# A helical minibinder against Bifidobacterium serine acetyltransferase

Target sequence: MIVTKSDLREYIREDQRMQPWPSNPLKRIIGAGGAMVRWKVYLRKCDYHHNVSQNLYHKLAYVWYLFFLKKYERRFCSEIPINVFGKGLLIWHPGRIIVNPESTVGDYCSLSSGVVIAQAHGRCPVVGHHVEFMIDSKVLGGVQSRRLCTDWRKRFSTQTY

Starting binder sequence: DDEILARIFELGVRLFESNDEEEKERIIAELIEIANNEDVDEDYREFARSVLQIFEEEEAERQ

Backbone model:
Amino acid sequence: MIVTKSDLREYIREDQRMQPWPSNPLKRIIGAGGAMVRWKVYLRKCDYHHNVSQNLYHKLAYVWYLFFLKKYERRFCSEIPINVFGKGLLIWHPGRIIVNPESTVGDYCSLSSGVVIAQAHGRCPVVGHHVEFMIDSKVLGGVQSRRLCTDWRKRFSTQTY
Amino acid sequence: DDEILARIFELGVRLFESNDEEEKERIIAELIEIANNEDVDEDYREFARSVLQIFEEEEAERQ
């Protein structure tokens, strides 16, 4: 959860370590690679300003970054809410990603196109760290992966325990 | 100072909505002045710089 400028810098740093800016300056502007980096920067800025929303500055900054976050969501027909994903989020292939805002997903996870993380039977998923969501995968309801240690680098299962 | 903050936000909205290149140039100049004004809160200066950076990136994408 991003509640300080230090948290914000760490989340952005780890996101960009997992999915760096393209080395070619033109690709930073035109290509999907640069778009993925900007999308996540706007996401984390929204997290921070929303979570800290104690004065007019943070409220206006939140609205400002939200405009651009929504632009990317429309561009890629996706919904990736604030305060769901831990640091080091990797988006392999954007498109048709739909995530319920009451879900929880850990650090160093990856998304691909068609991923759905959604409510079922009044429950939202709780997913651990280092989970790779394969293309078109669906995680519904009260799925939990808390048995997997948060310090493990091994892949996590999305199966219910 | 709420007045400066409100001004930055207004300038940002107008910059992105304007179709007048002379108006855009005036707005950019004012945002740069705010960003370099040491009497302005550092958070507000950073906000003005962010508006300018995003505008440049969005304009490059449109071309």

The target is serine acetyltransferase from Bifidobacterium, possibly a single domain of it, and the binder is a 63-residue minibinder. All structures and binding effects described here come from computation rather than measurement.

The site is a helical surface with a hydrophobic centre formed by target L56, Y57, L60, A61, W64, Y65 and F68. Target K5 supplies positive charge at one end, and R38, K71 and R75 supply it at the other, near Y42. The binder meets the centre with L5, F9 and F16 from helix 1 and with Y44, F47, V51 and I54 from helix 3, while its S50 hydrogen bonds to target Y65. Binder D43 and E46 pair with target K5, E58 with target K71, and E61 with target R38 and R75.

Mutations are always in the binder. Each variant is built on and compared with the working design, the best one so far, which is initially the starting sequence.

## The outer ends of helices 1 and 3

L5W ranks worse than the working design. Binder L5 lies against target L56, Y57 and L60, and with tryptophan in its place no reliable binding pose emerges. The indole ring is probably too bulky for this spot, and leucine stays.

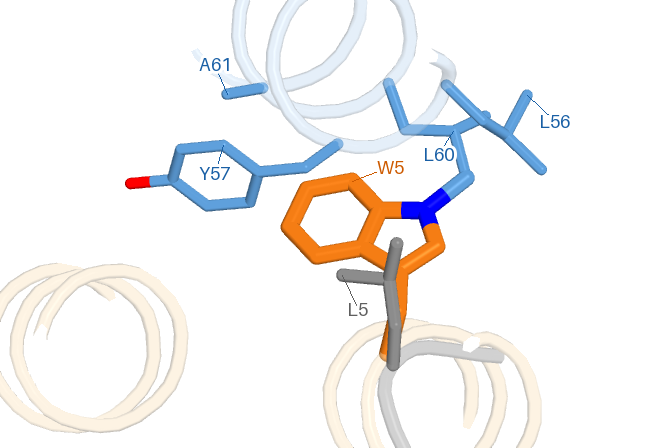
L5W beside target L56, Y57, L60 and A61, with the old side chain in gray, the new one in orange and target residues in blue. Each close-up shows one of several predicted models, with close polar atoms joined by dashes; the text counts only contacts that most of the models share.

With E61K, predicted affinity decreases. The original glutamate, near the end of helix 3, forms salt bridges with target R38 and R75, whereas the lysine variant cannot be placed with confidence. A positive charge facing these arginines would plausibly turn attraction into repulsion, and the mutation is dropped.

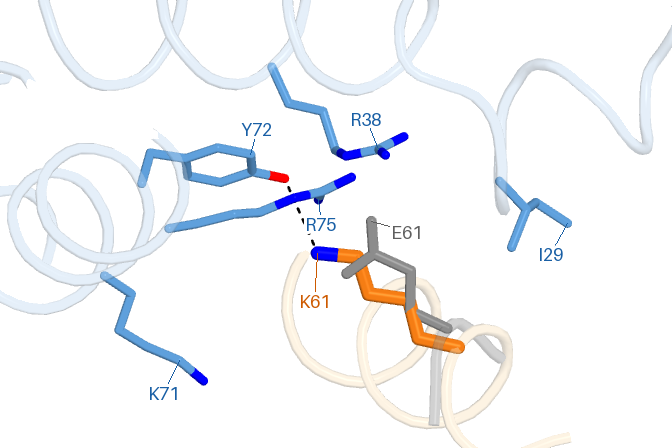
E61K with target R38, K71 and R75.

Combining L5F, V13I and A60L gives a poorer predicted binder. Beforehand, binder L5 rests on target L56, Y57 and L60, V13 only grazes target W64, and A60 sits against target I29. All three side chains grow, and the pose becomes uncertain. Crowding is a reasonable explanation, although no single mutation can be blamed, and none is kept.

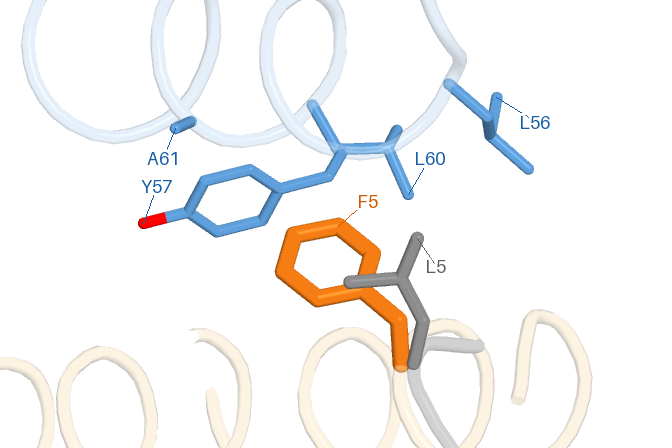
L5F near target L56, Y57 and L60, with the variant overlaid on the earlier design's pose.

D2M, V51T and E61I together leave the ranking about the same. M2 packs on target L56, which the aspartate hardly reached, while T51 largely gives up the valine's contact with target W64. I61 trades the salt bridges to target R38 and R75 for packing on I29 and R38, and the backbone of binder D43 gains a hydrogen bond to target Y57. Gains and losses may cancel here, and the working design is unchanged.

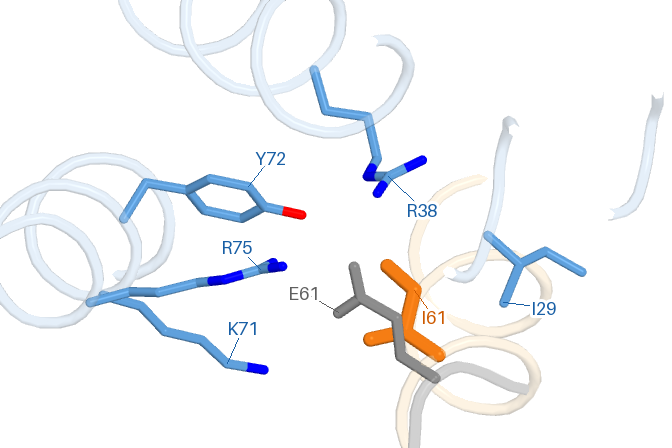
E61I with target I29, R38 and R75.

## The aromatic centre and its charged edge

F9L is expected to reduce affinity. The ring of binder F9, in helix 1, covers target L60 and W64, and the leucine variant has no dependable pose. Leucine is also hydrophobic, so the size or flat face of the ring is likely what matters. F9 is retained.

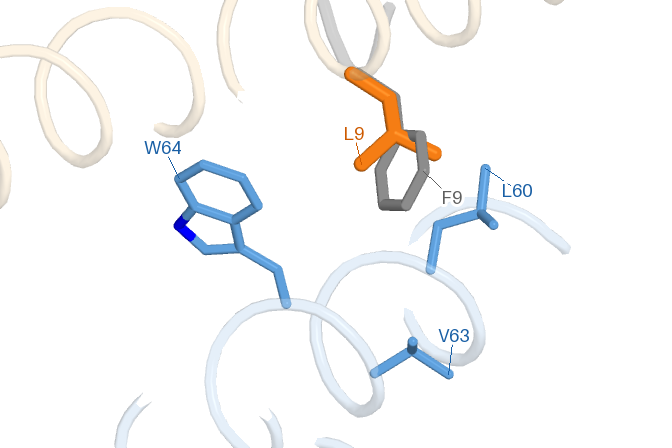
F9L with target L60, V63 and W64.

S50I ranks worse. Binder S50, midway along helix 3, hydrogen bonds to target Y65, and the complex is no longer confidently modelled once it is replaced. Isoleucine lacks the hydroxyl and adds branched bulk beside the helix backbone, either of which could be responsible. The serine remains.

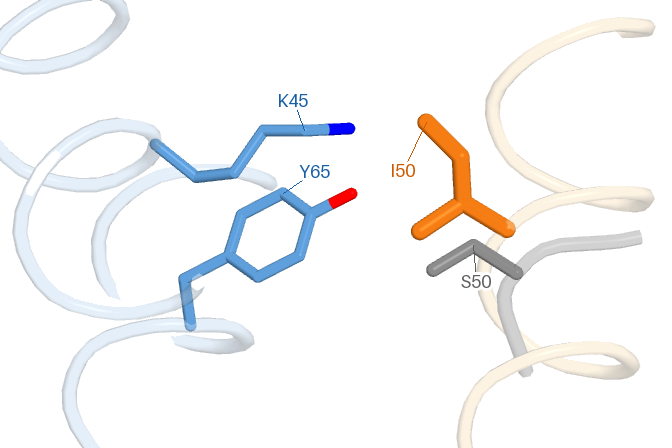
S50I with target K45 and Y65.

Predicted affinity increases with E61D. Aspartate preserves the salt bridges to target R38 and R75 and also packs against R38. A turn away, binder E58 gains a salt bridge to target R38, a hydrogen bond to Y42 and packing on F68. The shorter side chain appears to let this end of helix 3 settle against the target without giving up its charge. E61D enters the working design.

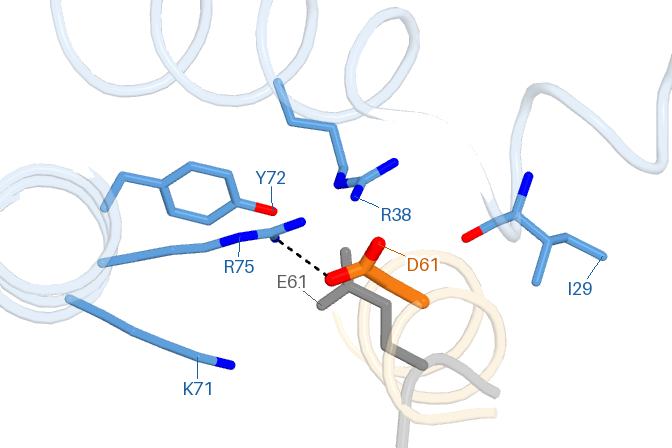
E61D with target R38, K71 and R75.

The I54E variant is a poorer predicted binder. In the working design, I54 packs on target Y42, Y65 and F68. Glutamate still touches Y42 and F68 and adds a hydrogen bond to Y42, but leaves Y65. Binder F47 also loses contact with target A61, and E58 loses its salt bridge to target R38 and its hydrogen bond to Y42. The new bond seems not to repay these losses in this background, so I54 stays.

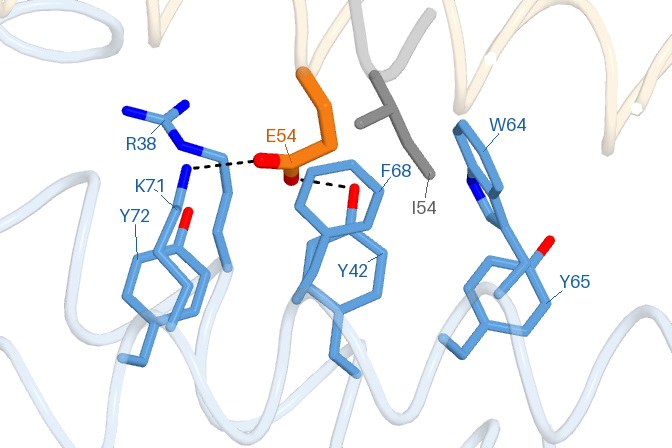
I54E among target Y42, W64, Y65 and F68.

## The binder's N-terminus, helix 2 and the middle of helix 3

L5P ranks far better. Proline keeps the contact with target Y57 and gives up the leucine's contacts with L56 and L60, while binder F9 now extends to target V63. Proline is often tolerated in the first turn of a helix, where a backbone NH is not needed for helical hydrogen bonding. Its compact ring may let helix 1 seat more favorably, consistent with the poorer results for variants carrying large aromatics here, although the contacts alone hardly explain so large a gain. L5P is carried forward.

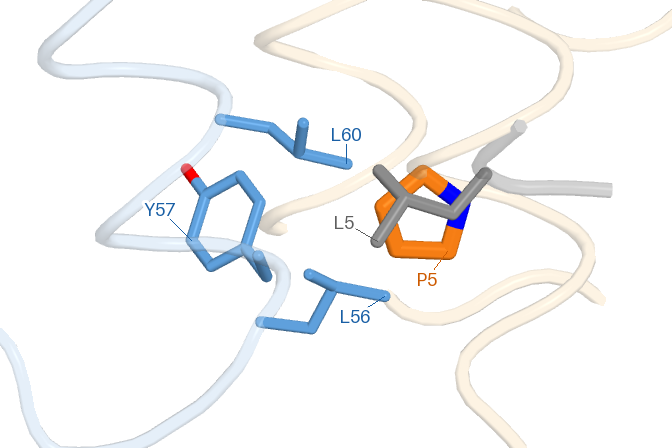
L5P with target L56, Y57 and L60.

Introduced into the design that now carries P5, I54E leaves predicted affinity essentially unchanged. The glutamate again replaces isoleucine's packing on target Y65 with polar contacts, this time hydrogen bonding to both Y42 and W64 while resting on Y42 and F68. Binder S50 gains packing on target Y65, but E58 loses its salt bridge to target R38 and its contacts with Y42. The added contacts with W64 and Y65 may be why the exchange now breaks even. It is not adopted.

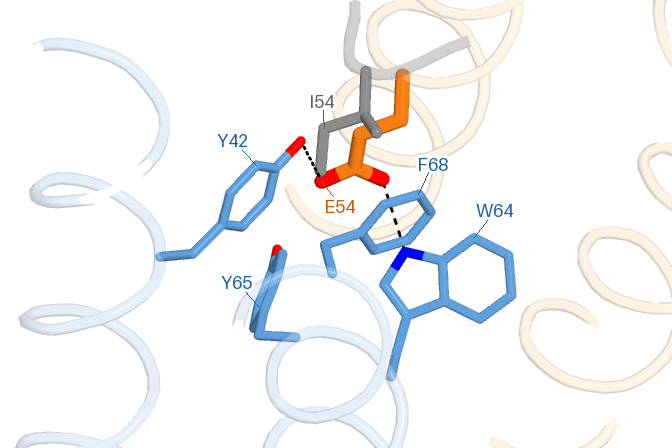
I54E in the P5 background, with target Y42, W64, Y65 and F68.

A29L makes no appreciable difference to the ranking. This position is in helix 2, and neither alanine nor leucine touches the target consistently. The extra hydrophobic surface apparently has nothing on the target to cover, and A29 stays.

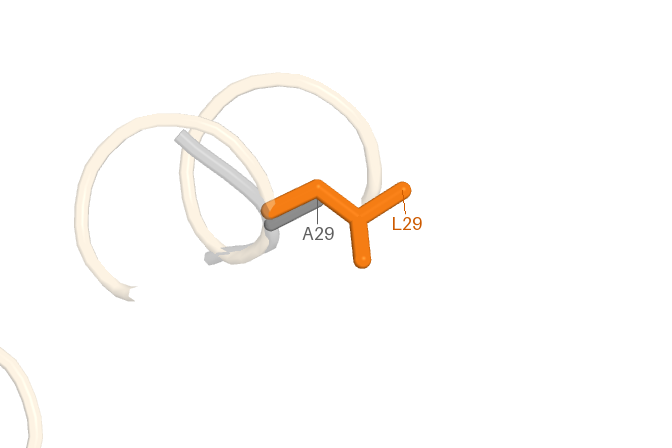
A29L, with no target residue near enough to be drawn.

S50N causes a large decrease in predicted affinity. Like serine, asparagine hydrogen bonds to target Y65, and the only evident loss is the packing of binder E58 on target Y42. The contacts do not account for a drop of this size. Taken with S50I, the result suggests that the position needs a small side chain and that a hydrogen bond alone is insufficient. S50 is kept.

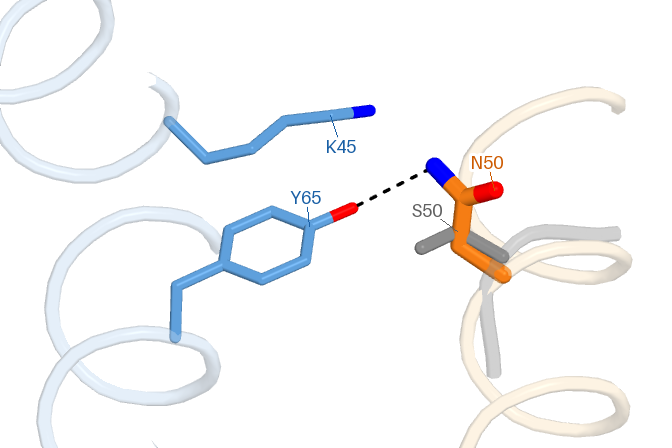
S50N with target K45 and Y65.

E21R ranks about level with the working design. Neither the glutamate nor the arginine at this helix 2 position makes a lasting contact with the target. Unlike the charge reversal at binder position 61, this one lies away from the interface, which probably explains its lack of effect. It is not carried forward.

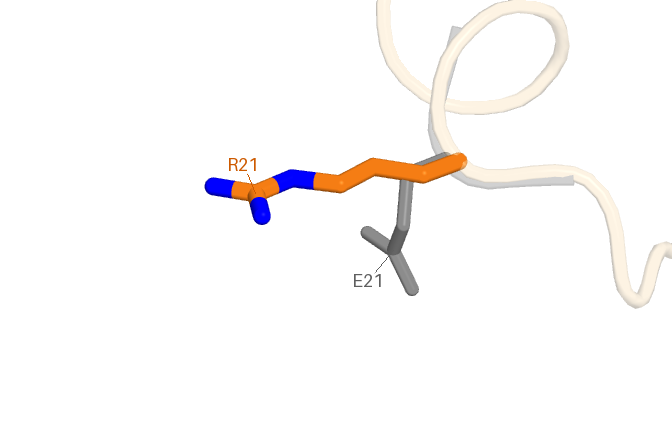
E21R, with no target residue close enough to appear.

## The binding face along helices 1 and 3

The combination of G12W, Y44L and D61V ranks far worse. In the working design, G12 just brushes target W64, Y44 packs on target Y57, and D61 pairs with target R38 and R75. The variant yields no trustworthy pose. It puts a large ring where there was no side chain, removes an aromatic residue and deletes a charge. Any of these could contribute, and all are discarded.

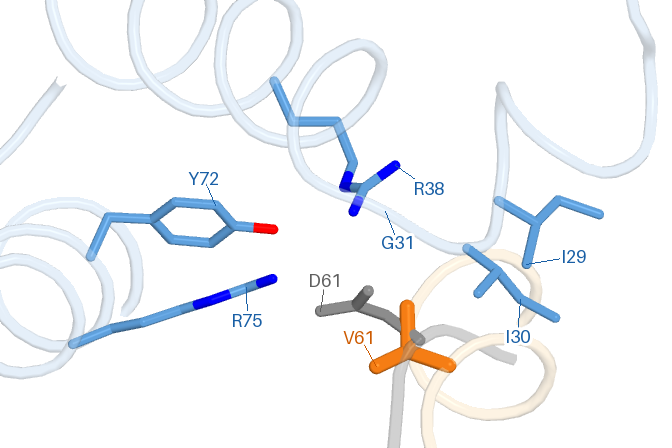
D61V near target I29, R38 and R75, with the variant overlaid on the earlier design's pose.

Together, F16M, I54E and D61E are expected to enhance affinity. M16 covers target W64 and F68, as the phenylalanine did. E54 hydrogen bonds to target Y42 and W64 and packs on Y42 and F68, and binder F47 and S50 gain packing on the Y65 that it leaves. E61 pairs with target K71 in place of R38 and R75. Binder E57 and E58 also lose contact with target R38, and E58 loses its hydrogen bond to Y42.

Since I54E alone was neutral in this background, the gain presumably involves one or both of the other mutations, but their shares cannot be separated. Flexible methionine might, for example, accommodate a slightly different seating of helix 3. All three mutations join the working design.

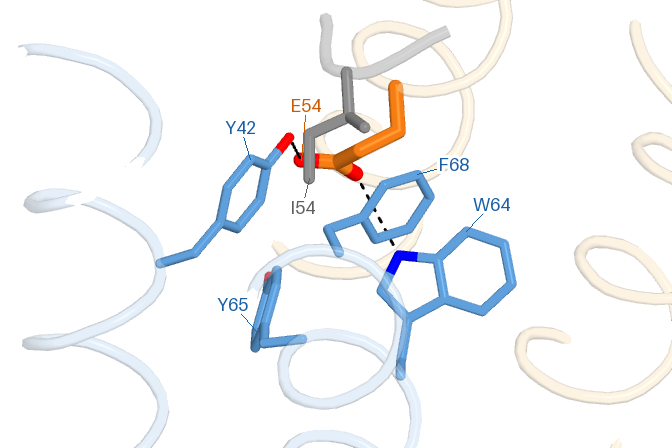
I54E, made alongside F16M and D61E, with target Y42, W64, Y65 and F68.

Y44I has no clear effect on predicted affinity. Isoleucine packs on target Y57 as tyrosine does, and the backbone of binder D43 gains a hydrogen bond to that residue. Hydrophobic contact seems to suffice here without an aromatic ring. The working design keeps Y44.

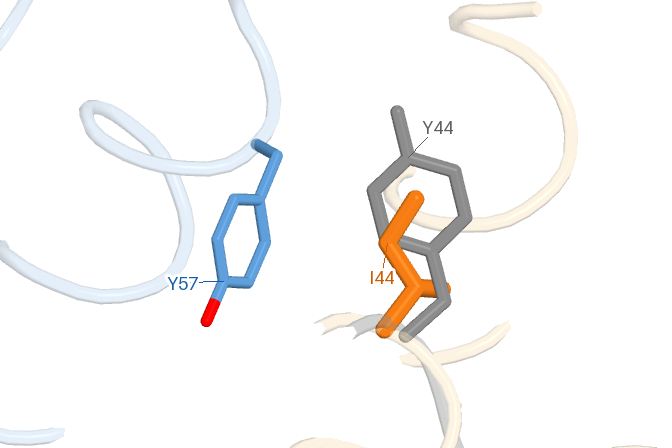
Y44I with target Y57.

## The resulting complex

The best design overall has this sequence: DDEIPARIFELGVRLMESNDEEEKERIIAELIEIANNEDVDEDYREFARSVLQEFEEEEAERQ

It differs from the start by L5P, F16M and I54E, with position 61 having returned to glutamate. It ranks far better than the starting design, and its interface is predicted with confidence.

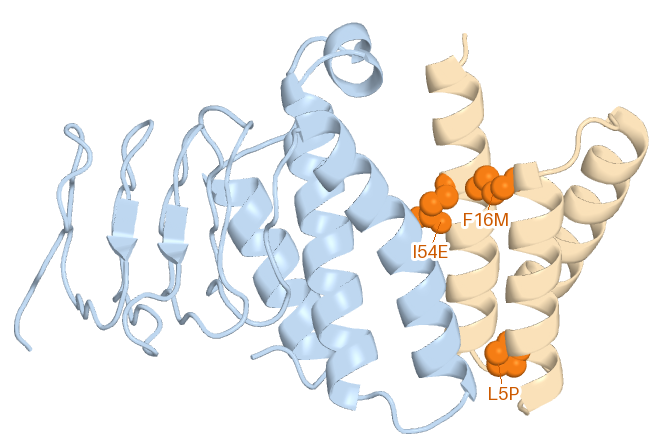
The whole final complex, with the target in pale blue, the binder in pale orange and the side chains that differ from the start as orange spheres.

## What this target wants from a binder

The predictions favor hydrophobic cover across the centre of the site. Binder F9 lies on target L60, V63 and W64 and fares better than leucine, while F47 spans target Y57, A61, W64 and Y65. Binder V51 and M16 add cover on target W64, with M16 also reaching F68. Against target Y57, tyrosine and isoleucine serve about equally at binder position 44. Compact residues are preferred at two positions: proline at 5, the largest gain from a single mutation, and serine at 50, facing target Y65.

At the edges, the models favor acidic side chains, with binder D43 and E46 opposite target K5, and E58 and E61 opposite target K71. Aspartate also suits position 61, where it pairs with target R38 and R75. Glutamate at binder position 54 can hydrogen bond to target Y42 and W64, but its value depends on the surrounding sequence.

The predictions argue against tryptophan at binder position 5, a smaller aliphatic residue at 9, larger side chains at 50 and positive charge at 61. The helix 2 mutations, which lie away from the target, offer no predicted benefit.